The starting design is a helical minibinder of 94 residues that rests against the helices of its target, 50S ribosomal protein L20 from Archaea. All the structures and binding effects described here are predicted by computation, and none has been measured.

Target sequence: MVTPSSKSYFRVVDKSHRKYSAALKRARSRQAAMNLYWRHKREHEALLRRHLREEMVDLNLIKKKFK

Starting binder sequence: GREETAEALEAVSRAPDGEAARRPWRVVARADAPWARRLLRELGLDPSDEDIEESYDESFEALVRSGRFPHWKIDAALQSAVHRLYLKVLRRLS

The predicted pose of the binder on its target:
């Protein structure tokens, strides 16, 4: 079952990957590429944190509905 | 640190196969795991070291099966590892 939070999460992650790929192609130094990587990773950590919190809420609602 | 992790990520992306990717993957995974543990604890879950290792290994094997290791796939594999960990711990509680 695809939860509402899962659908939104996948869309945002895909957009973030496209932005990162484009930015990486324009990077002119190793340091710039490293800075982009860590910024991108921090963005994904925040997205995953939000996603798992929302997914746990959705899961608890499903369990409550069947108990 | 951050530099070592970024170098390991690059090494995974340039690896010709899963055997070559495994050691640098472990560096990246080891750096990611403390954050994953903290995230799960915020959700009230307490993953074991074994749970963590298994989740990252499983996600790595899935990455290797895909046949290529572009940076975005490696990133996705790290995220998948955390999601696998989440489900593994939840499954134990149910």
């Amino acid at each position: 079952m695809v939860t509402p939070s899962s659908k939104s999460y996948f869309r945002v992650v895909d957009k973030s990957h496209r932005k990162y790929s484009a930015a990486l192609k324009r990077a002119r130094s190793r340091q710039a590429a490293m800075n982009l990587y860590w910024r991108h990773k921090r963005e994904h950590e925040a997205l995953l944190r939000r996603h798992l919190r929302e997914e746990m809420v959705d899961l608890n609602l499903i369990k409550k509905k069947f108990k | 640190g951050r530099e070592e992790t970024a170098e390991a990520l690059e090494a995974v992306s340039r690896a010709p196969d899963g055997e070559a990717a495994r050691r640098p993957w472990r560096v990246v995974a080891r750096a990611d795991a403390p954050w994953a543990r903290r995230l799960l604890r915020e959700l009230g879950l307490d993953p074991s070291d074994e749970d963590i290792e298994e989740s990252y290994d499983e996600s790595f094997e899935a990455l290797v099966r895909s046949g290529r290791f572009p940076h975005w796939k490696i990133d996705a594999a790290l995220q998948s590892a955390v999601h696998r960990l989440y489900l593994k711990v939840l499954r134990r509680l149910s």

Three binder helices form most of the interface. Helix 1 lies against the target's Arg30, Met34, Tyr37 and Trp38. Helix 2 covers the target's Leu48, Leu52 and Met56 and forms salt bridges with its Lys41, Arg49 and Arg53. Helix 4 runs from the target's His17 and Tyr20, past His40 and His44, to Met56.

Each round makes one substitution in the binder and compares the result with the template, the best design up to that point.

## Round 1: E3D

What does E3D, in helix 1, do to complex formation with the target? It is predicted to leave formation essentially unaffected, so the starting design remains the template.

The binder's Glu3 rests against target Met34. Aspartate keeps the charge but is one methylene shorter and only grazes the methionine, which suggests that this contact contributes little.

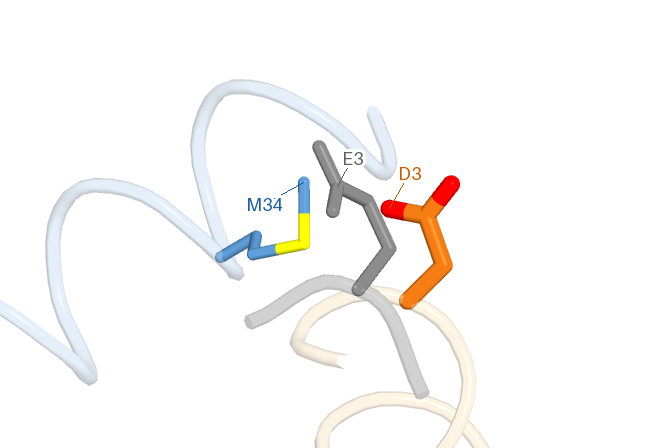
E3D beside target Met34, with the old side chain in gray, the new one in orange and the target in blue. Only one of the repeated predictions is pictured each time, with dashes for its possible hydrogen bonds; the text follows the consensus of the predictions, so the two can differ.

## Round 2: Q79S

True or false: Q79S, in helix 4, would boost the binder's affinity? False; predicted affinity stays level, and Gln79 is kept.

The binder's Gln79 hydrogen-bonds to target Tyr9 and His44 and lies against His44 and Leu48. Serine hardly reaches any of them. Polar groups give up bonds to water when they pair across an interface, which may explain why losing these bonds costs so little.

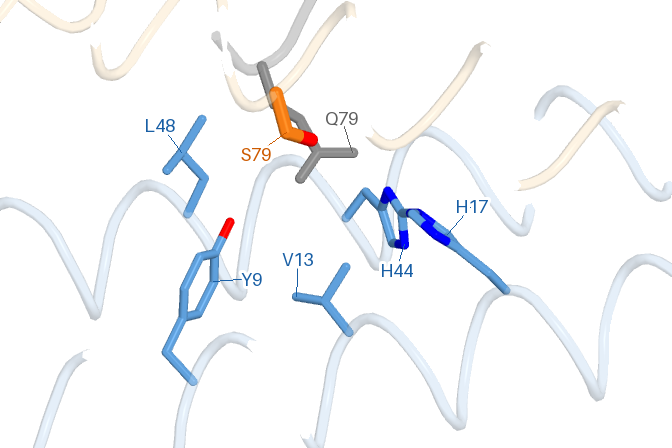
Q79S with target Tyr9, His44 and Leu48.

## Round 3: A6F

Is complex formation favoured or disfavoured by A6F, in helix 1? It is predicted to be strongly favoured, and this variant becomes the template.

The binder's Ala6 touches only target Met34, whereas phenylalanine spreads across Ala33, Met34 and Tyr37. The ring probably buries a hydrophobic patch that a methyl group leaves largely open. Elsewhere, binder Glu10 gains a salt bridge to target Arg30, binder His71 a hydrogen bond to target Tyr20, and binder Asp75 a contact with target His40, so the whole interface may be seated better.

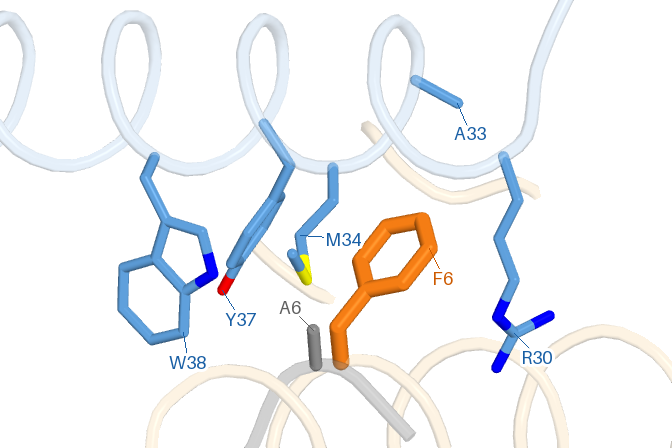
A6F among target Arg30, Ala33, Met34, Tyr37 and Trp38.

## Round 4: E7Q

How does complex formation respond to E7Q, in helix 1? No real change is predicted, and the template keeps Glu7.

The binder's Glu7 forms a salt bridge with target Arg30, while neutral glutamine just brushes it. Water competes well for charged groups, and binder Glu10 also pairs with this arginine in the template, so the bridge may be dispensable.

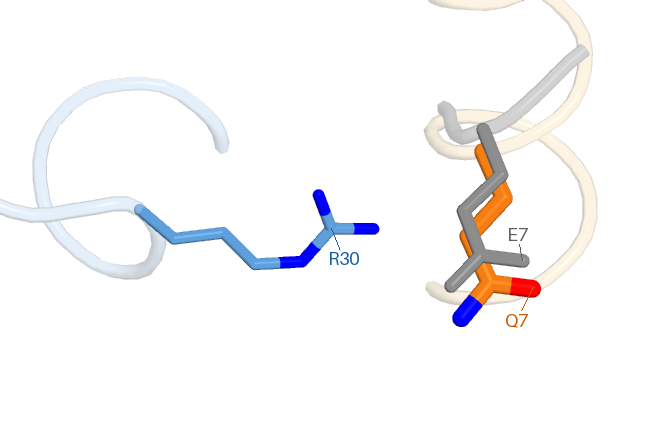
E7Q next to target Arg30.

## Round 5: D75I

True or false: D75I, in helix 4, would raise affinity for the target? True, predicted affinity goes up, and Ile75 joins Phe6 in the template.

The binder's Asp75 touches target His17 and His40 and hydrogen-bonds to the latter. Isoleucine gives up that bond but keeps both contacts and adds target Tyr20 and Tyr37. A site lined with rings plausibly suits a hydrocarbon better than a carboxylate, which is costly to strip of water.

Other contacts shift too. Binder Gln79 trades its hydrogen bond to the target's His44 side chain for bonds to that residue's backbone and to Lys41, and the backbone of binder Arg2 gains a hydrogen bond to target Trp38.

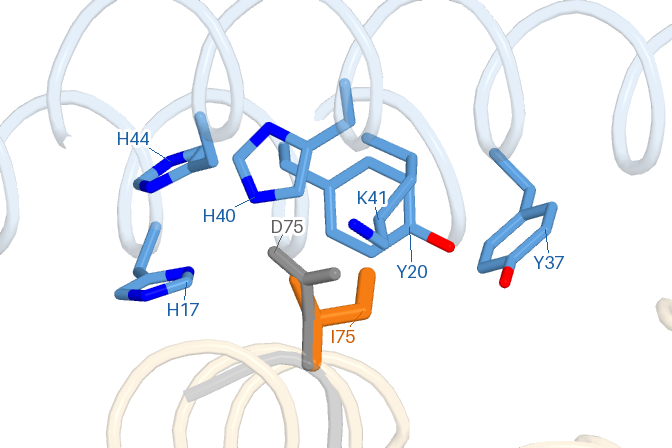
D75I among target His17, Tyr20, Tyr37 and His40.

## Round 6: G18P

Does G18P, in helix 2, favour or disfavour the complex? Neither; predicted formation is unaffected, and Gly18 stays.

Proline restricts the backbone far more than glycine does, but neither residue makes a lasting contact with the target here. Binder Leu78 picks up a contact with target Lys41, with no evident benefit.

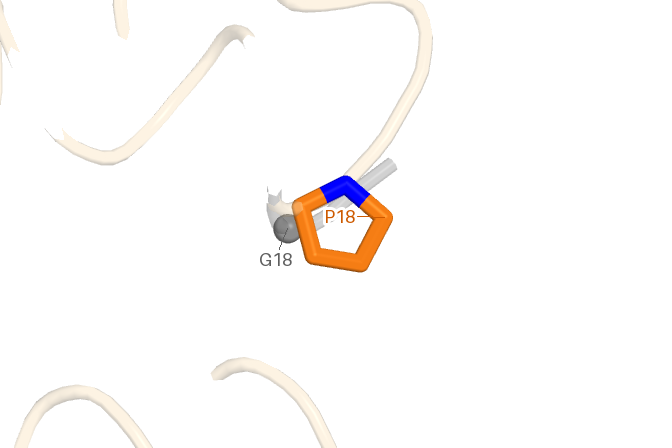
G18P, with no target residue near enough to be drawn.

## Round 7: H83E

What outcome would you expect from H83E, in helix 4? Complex formation is predicted to stay much the same, so His83 is retained.

The binder's His83 hydrogen-bonds to target Glu55. Glutamate loses that bond and leans on target Leu48 instead. The two interactions may be of similar value, or both may be minor.

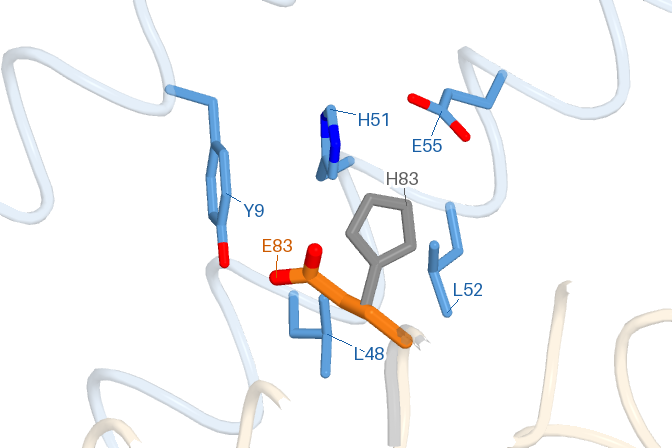
H83E near target Leu48, His51, Leu52 and Glu55.

## Round 8: I75Q

True or false: I75Q, in helix 4, would strengthen binding? False; predicted affinity goes down, and the template keeps Ile75.

The binder's isoleucine sits against target His17, Tyr20, Tyr37 and His40. Glutamine touches Tyr37, His40 and Lys41 and hydrogen-bonds to Tyr20 and the Lys41 backbone. Meanwhile, the hydrogen bonds of binder Arg2 and Gln79 revert to their pattern before D75I.

Both aspartate and glutamine make hydrogen bonds here, yet both trail isoleucine. Removing the charge therefore seems insufficient, and the site appears to prefer a nonpolar side chain.

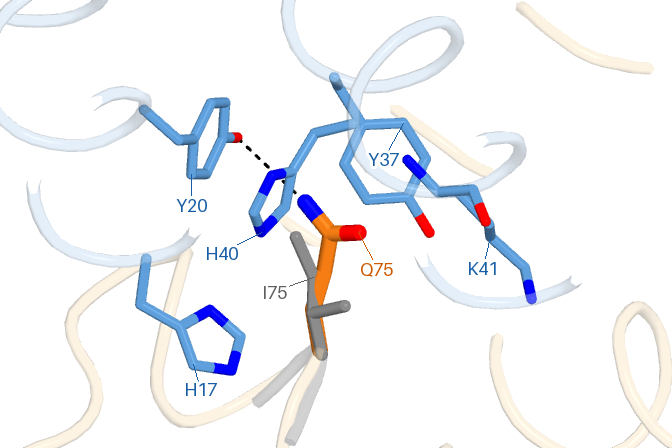
I75Q with target His17, Tyr20, Tyr37, His40 and Lys41.

## Round 9: E7L

Is complex formation favoured or disfavoured by E7L, in helix 1? Neither, according to the prediction, and Glu7 stays in place.

Leucine replaces the salt bridge to target Arg30 with simple packing against it, and binder Leu78 again meets target Lys41. With glutamate, glutamine and leucine all faring alike, binder position 7 looks tolerant.

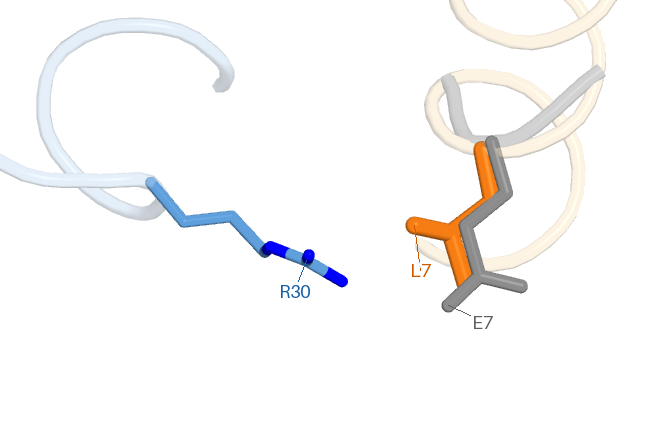
E7L beside target Arg30.

## Round 10: L9V

What does L9V, in helix 1, do to complex formation? Formation is predicted to be favoured, and Val9 is carried forward with Phe6 and Ile75.

Leucine and valine both lie against target Tyr37, so the local contacts do not explain the gain. The differences appear in helix 4, where binder Ile75 leaves target Tyr20 and gains Lys41 and His44, and binder Leu78 also reaches Lys41. A shorter side chain, branched close to the backbone, may let the helices settle differently around Tyr37.

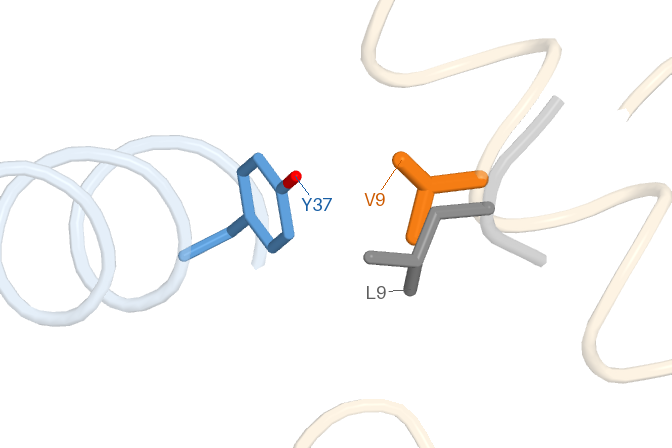
L9V against target Tyr37.

## Round 11: E10Y

True or false: E10Y, in helix 1, would boost affinity? False; computed affinity holds steady, and the template is unchanged.

The binder's Glu10 pairs with target Arg30, whereas tyrosine finds no stable partner. Binder Phe6 also loses its contact with that arginine, while binder Glu7 comes to rest on it. Contacts around Arg30 seem able to rearrange at little cost.

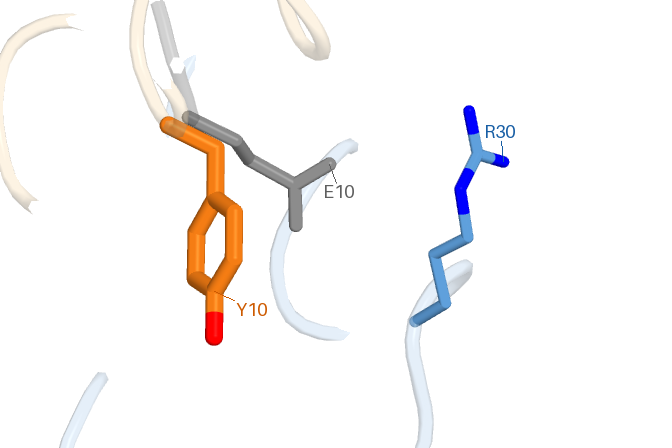
E10Y near target Arg30.

## Round 12: V9I

Does V9I, in helix 1, favour or disfavour the complex? Neither; the prediction is about level, so Val9 remains.

Isoleucine keeps the contact with target Tyr37, while binder Ile75 regains target Tyr20 and loses Lys41. Isoleucine is as large as leucine but branches at the beta carbon like valine, so shape may matter more than size at this position.

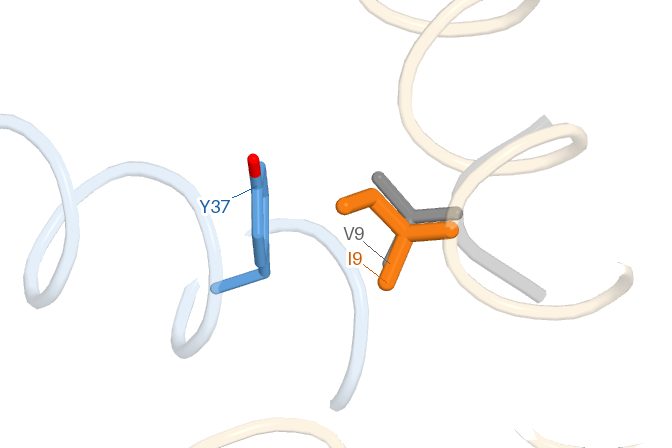
V9I beside target Tyr37.

## Round 13: W35F

How does W35F, in helix 2, affect complex formation? It is predicted to make little difference, and Trp35 is kept.

In the template, binder Trp35 lies against target Glu45. Phenylalanine holds that contact and adds target Leu48, while binder Leu39 gains target Leu52 and binder Gln79 gains Leu48. The smaller ring seems an adequate replacement, but extra contacts do not automatically improve a design.

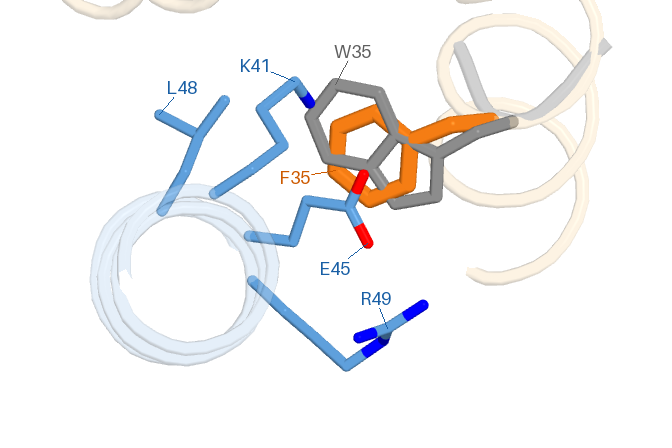
W35F with target Lys41, Glu45, Leu48 and Arg49.

## Round 14: R2D

True or false: R2D, in helix 1, would increase affinity? False; modelled affinity stays level, and Arg2 is retained.

Both residues rest on target Trp38 and hydrogen-bond to it through their backbone. A backbone bond needs no particular side chain, which probably explains why even a charge reversal is tolerated.

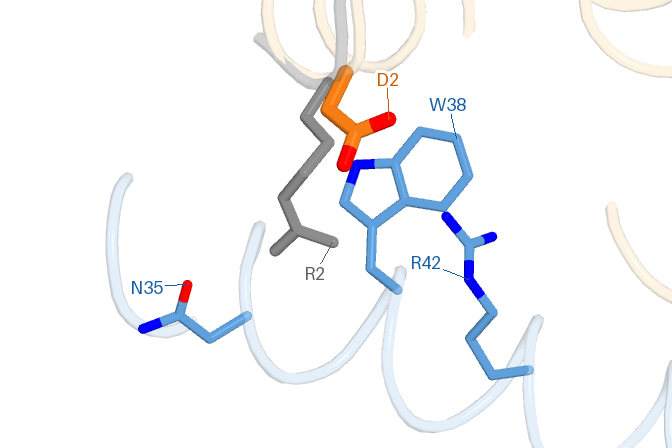
R2D near target Asn35, Trp38 and Arg42.

## Round 15: Q79L

Is complex formation favoured or disfavoured by Q79L, in helix 4? Neither; it is predicted to be unaffected, and Gln79 stays.

Leucine gives up the hydrogen bonds to target Lys41 and the His44 backbone, and lies against His44 and Leu48. Binder Ile75 shifts from target Lys41 and His44 to Tyr20. Since serine was also tolerated in the starting design, glutamine's hydrogen bonds appear optional.

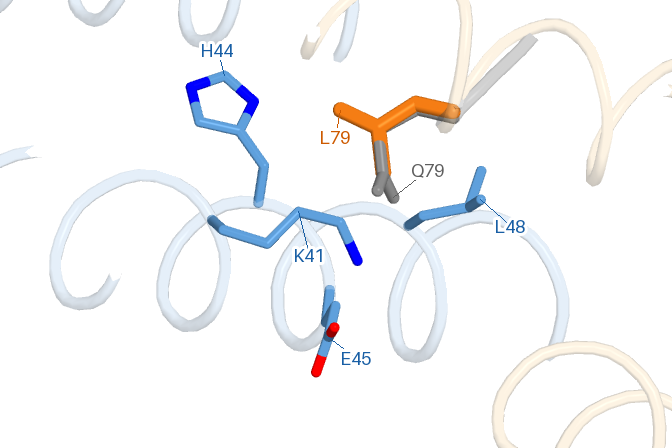
Q79L among target Lys41, His44, Glu45 and Leu48.

## Round 16: W72Y

What happens to complex formation with W72Y, in helix 4? It is expected to remain about the same, so the template keeps Trp72.

Tryptophan and tyrosine both cover target His17 and Tyr20. Either aromatic side chain apparently offers enough surface for this patch.

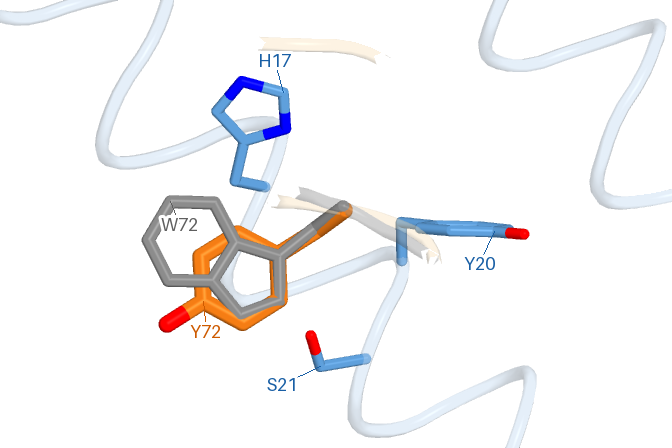
W72Y with target His17, Tyr20 and Ser21.

## Round 17: E10A

True or false: E10A, in helix 1, would tighten binding? False; predicted affinity hardly moves, and Glu10 remains.

Alanine loses the salt bridge to target Arg30 and makes no persistent contact of its own. Binder Phe6 also parts from Arg30, while binder Ile75 regains target Tyr20. Together with E10Y, this suggests that the bridge adds little.

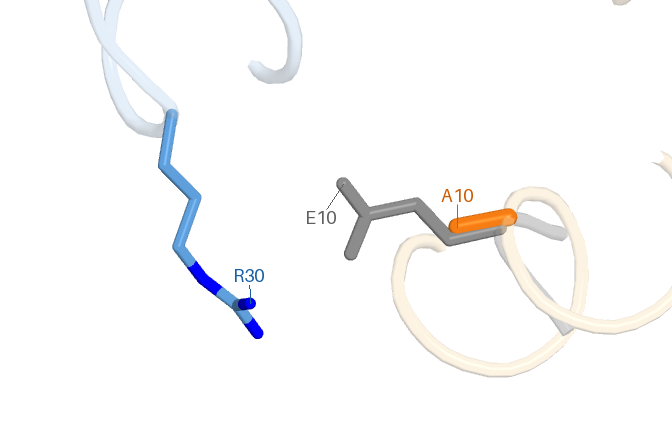
E10A near target Arg30.

## Round 18: Y86V

Does Y86V, in helix 4, favour or disfavour complex formation? Neither; the predicted effect is negligible, and Tyr86 is kept.

The binder's Tyr86 spans target Leu52 and Met56, while valine reaches only Leu52. Binder Leu90 takes up the contact with Met56, which may compensate. Farther away, binder Gln79 gains target Leu48 and binder Phe6 loses target Arg30.

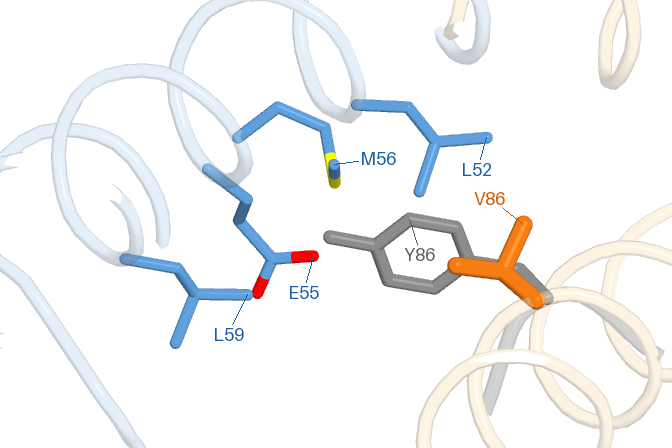
Y86V with target Leu52, Glu55, Met56 and Leu59.

## The resulting design

The best design of the series carries A6F, L9V and D75I. It ranks far above the starting design, and its interface is predicted with confidence.

Final binder sequence: GREETFEAVEAVSRAPDGEAARRPWRVVARADAPWARRLLRELGLDPSDEDIEESYDESFEALVRSGRFPHWKIIAALQSAVHRLYLKVLRRLS

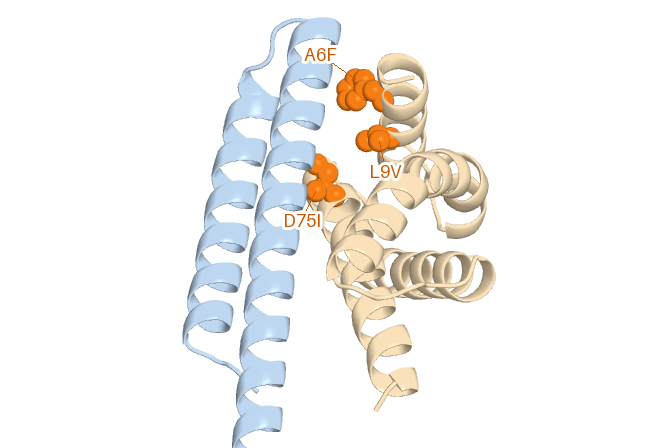
The whole final complex, with the target in pale blue, the binder in pale orange and the side chains from A6F, L9V and D75I as orange spheres.

## What this target wants

The predictions favour nonpolar packing around target Tyr37, which binder positions 6, 9 and 75 all touch. The largest gain comes from phenylalanine at position 6, where the ring also covers target Ala33 and Met34. Position 9 does best with a beta-branched residue, valine or isoleucine. Position 75 prefers hydrophobic isoleucine, which also lies against target His40, Lys41 and His44.

Around this centre, the binder tolerates another aromatic residue at 35 or 72, and varied chemistry at 2, 7, 10, 79, 83 and 86. Its Leu39, Leu43 and Val82 cover the target's Leu48 and Leu52 patch, and its Asp32 and Glu42 pair with target Lys41 and Arg49, though their importance is untested.

The predictions argue against leaving position 6 as small as alanine, using leucine at 9, or placing aspartate or glutamine at 75. Above all, they favour keeping the nonpolar packing at position 75 even when a polar replacement offers hydrogen bonds.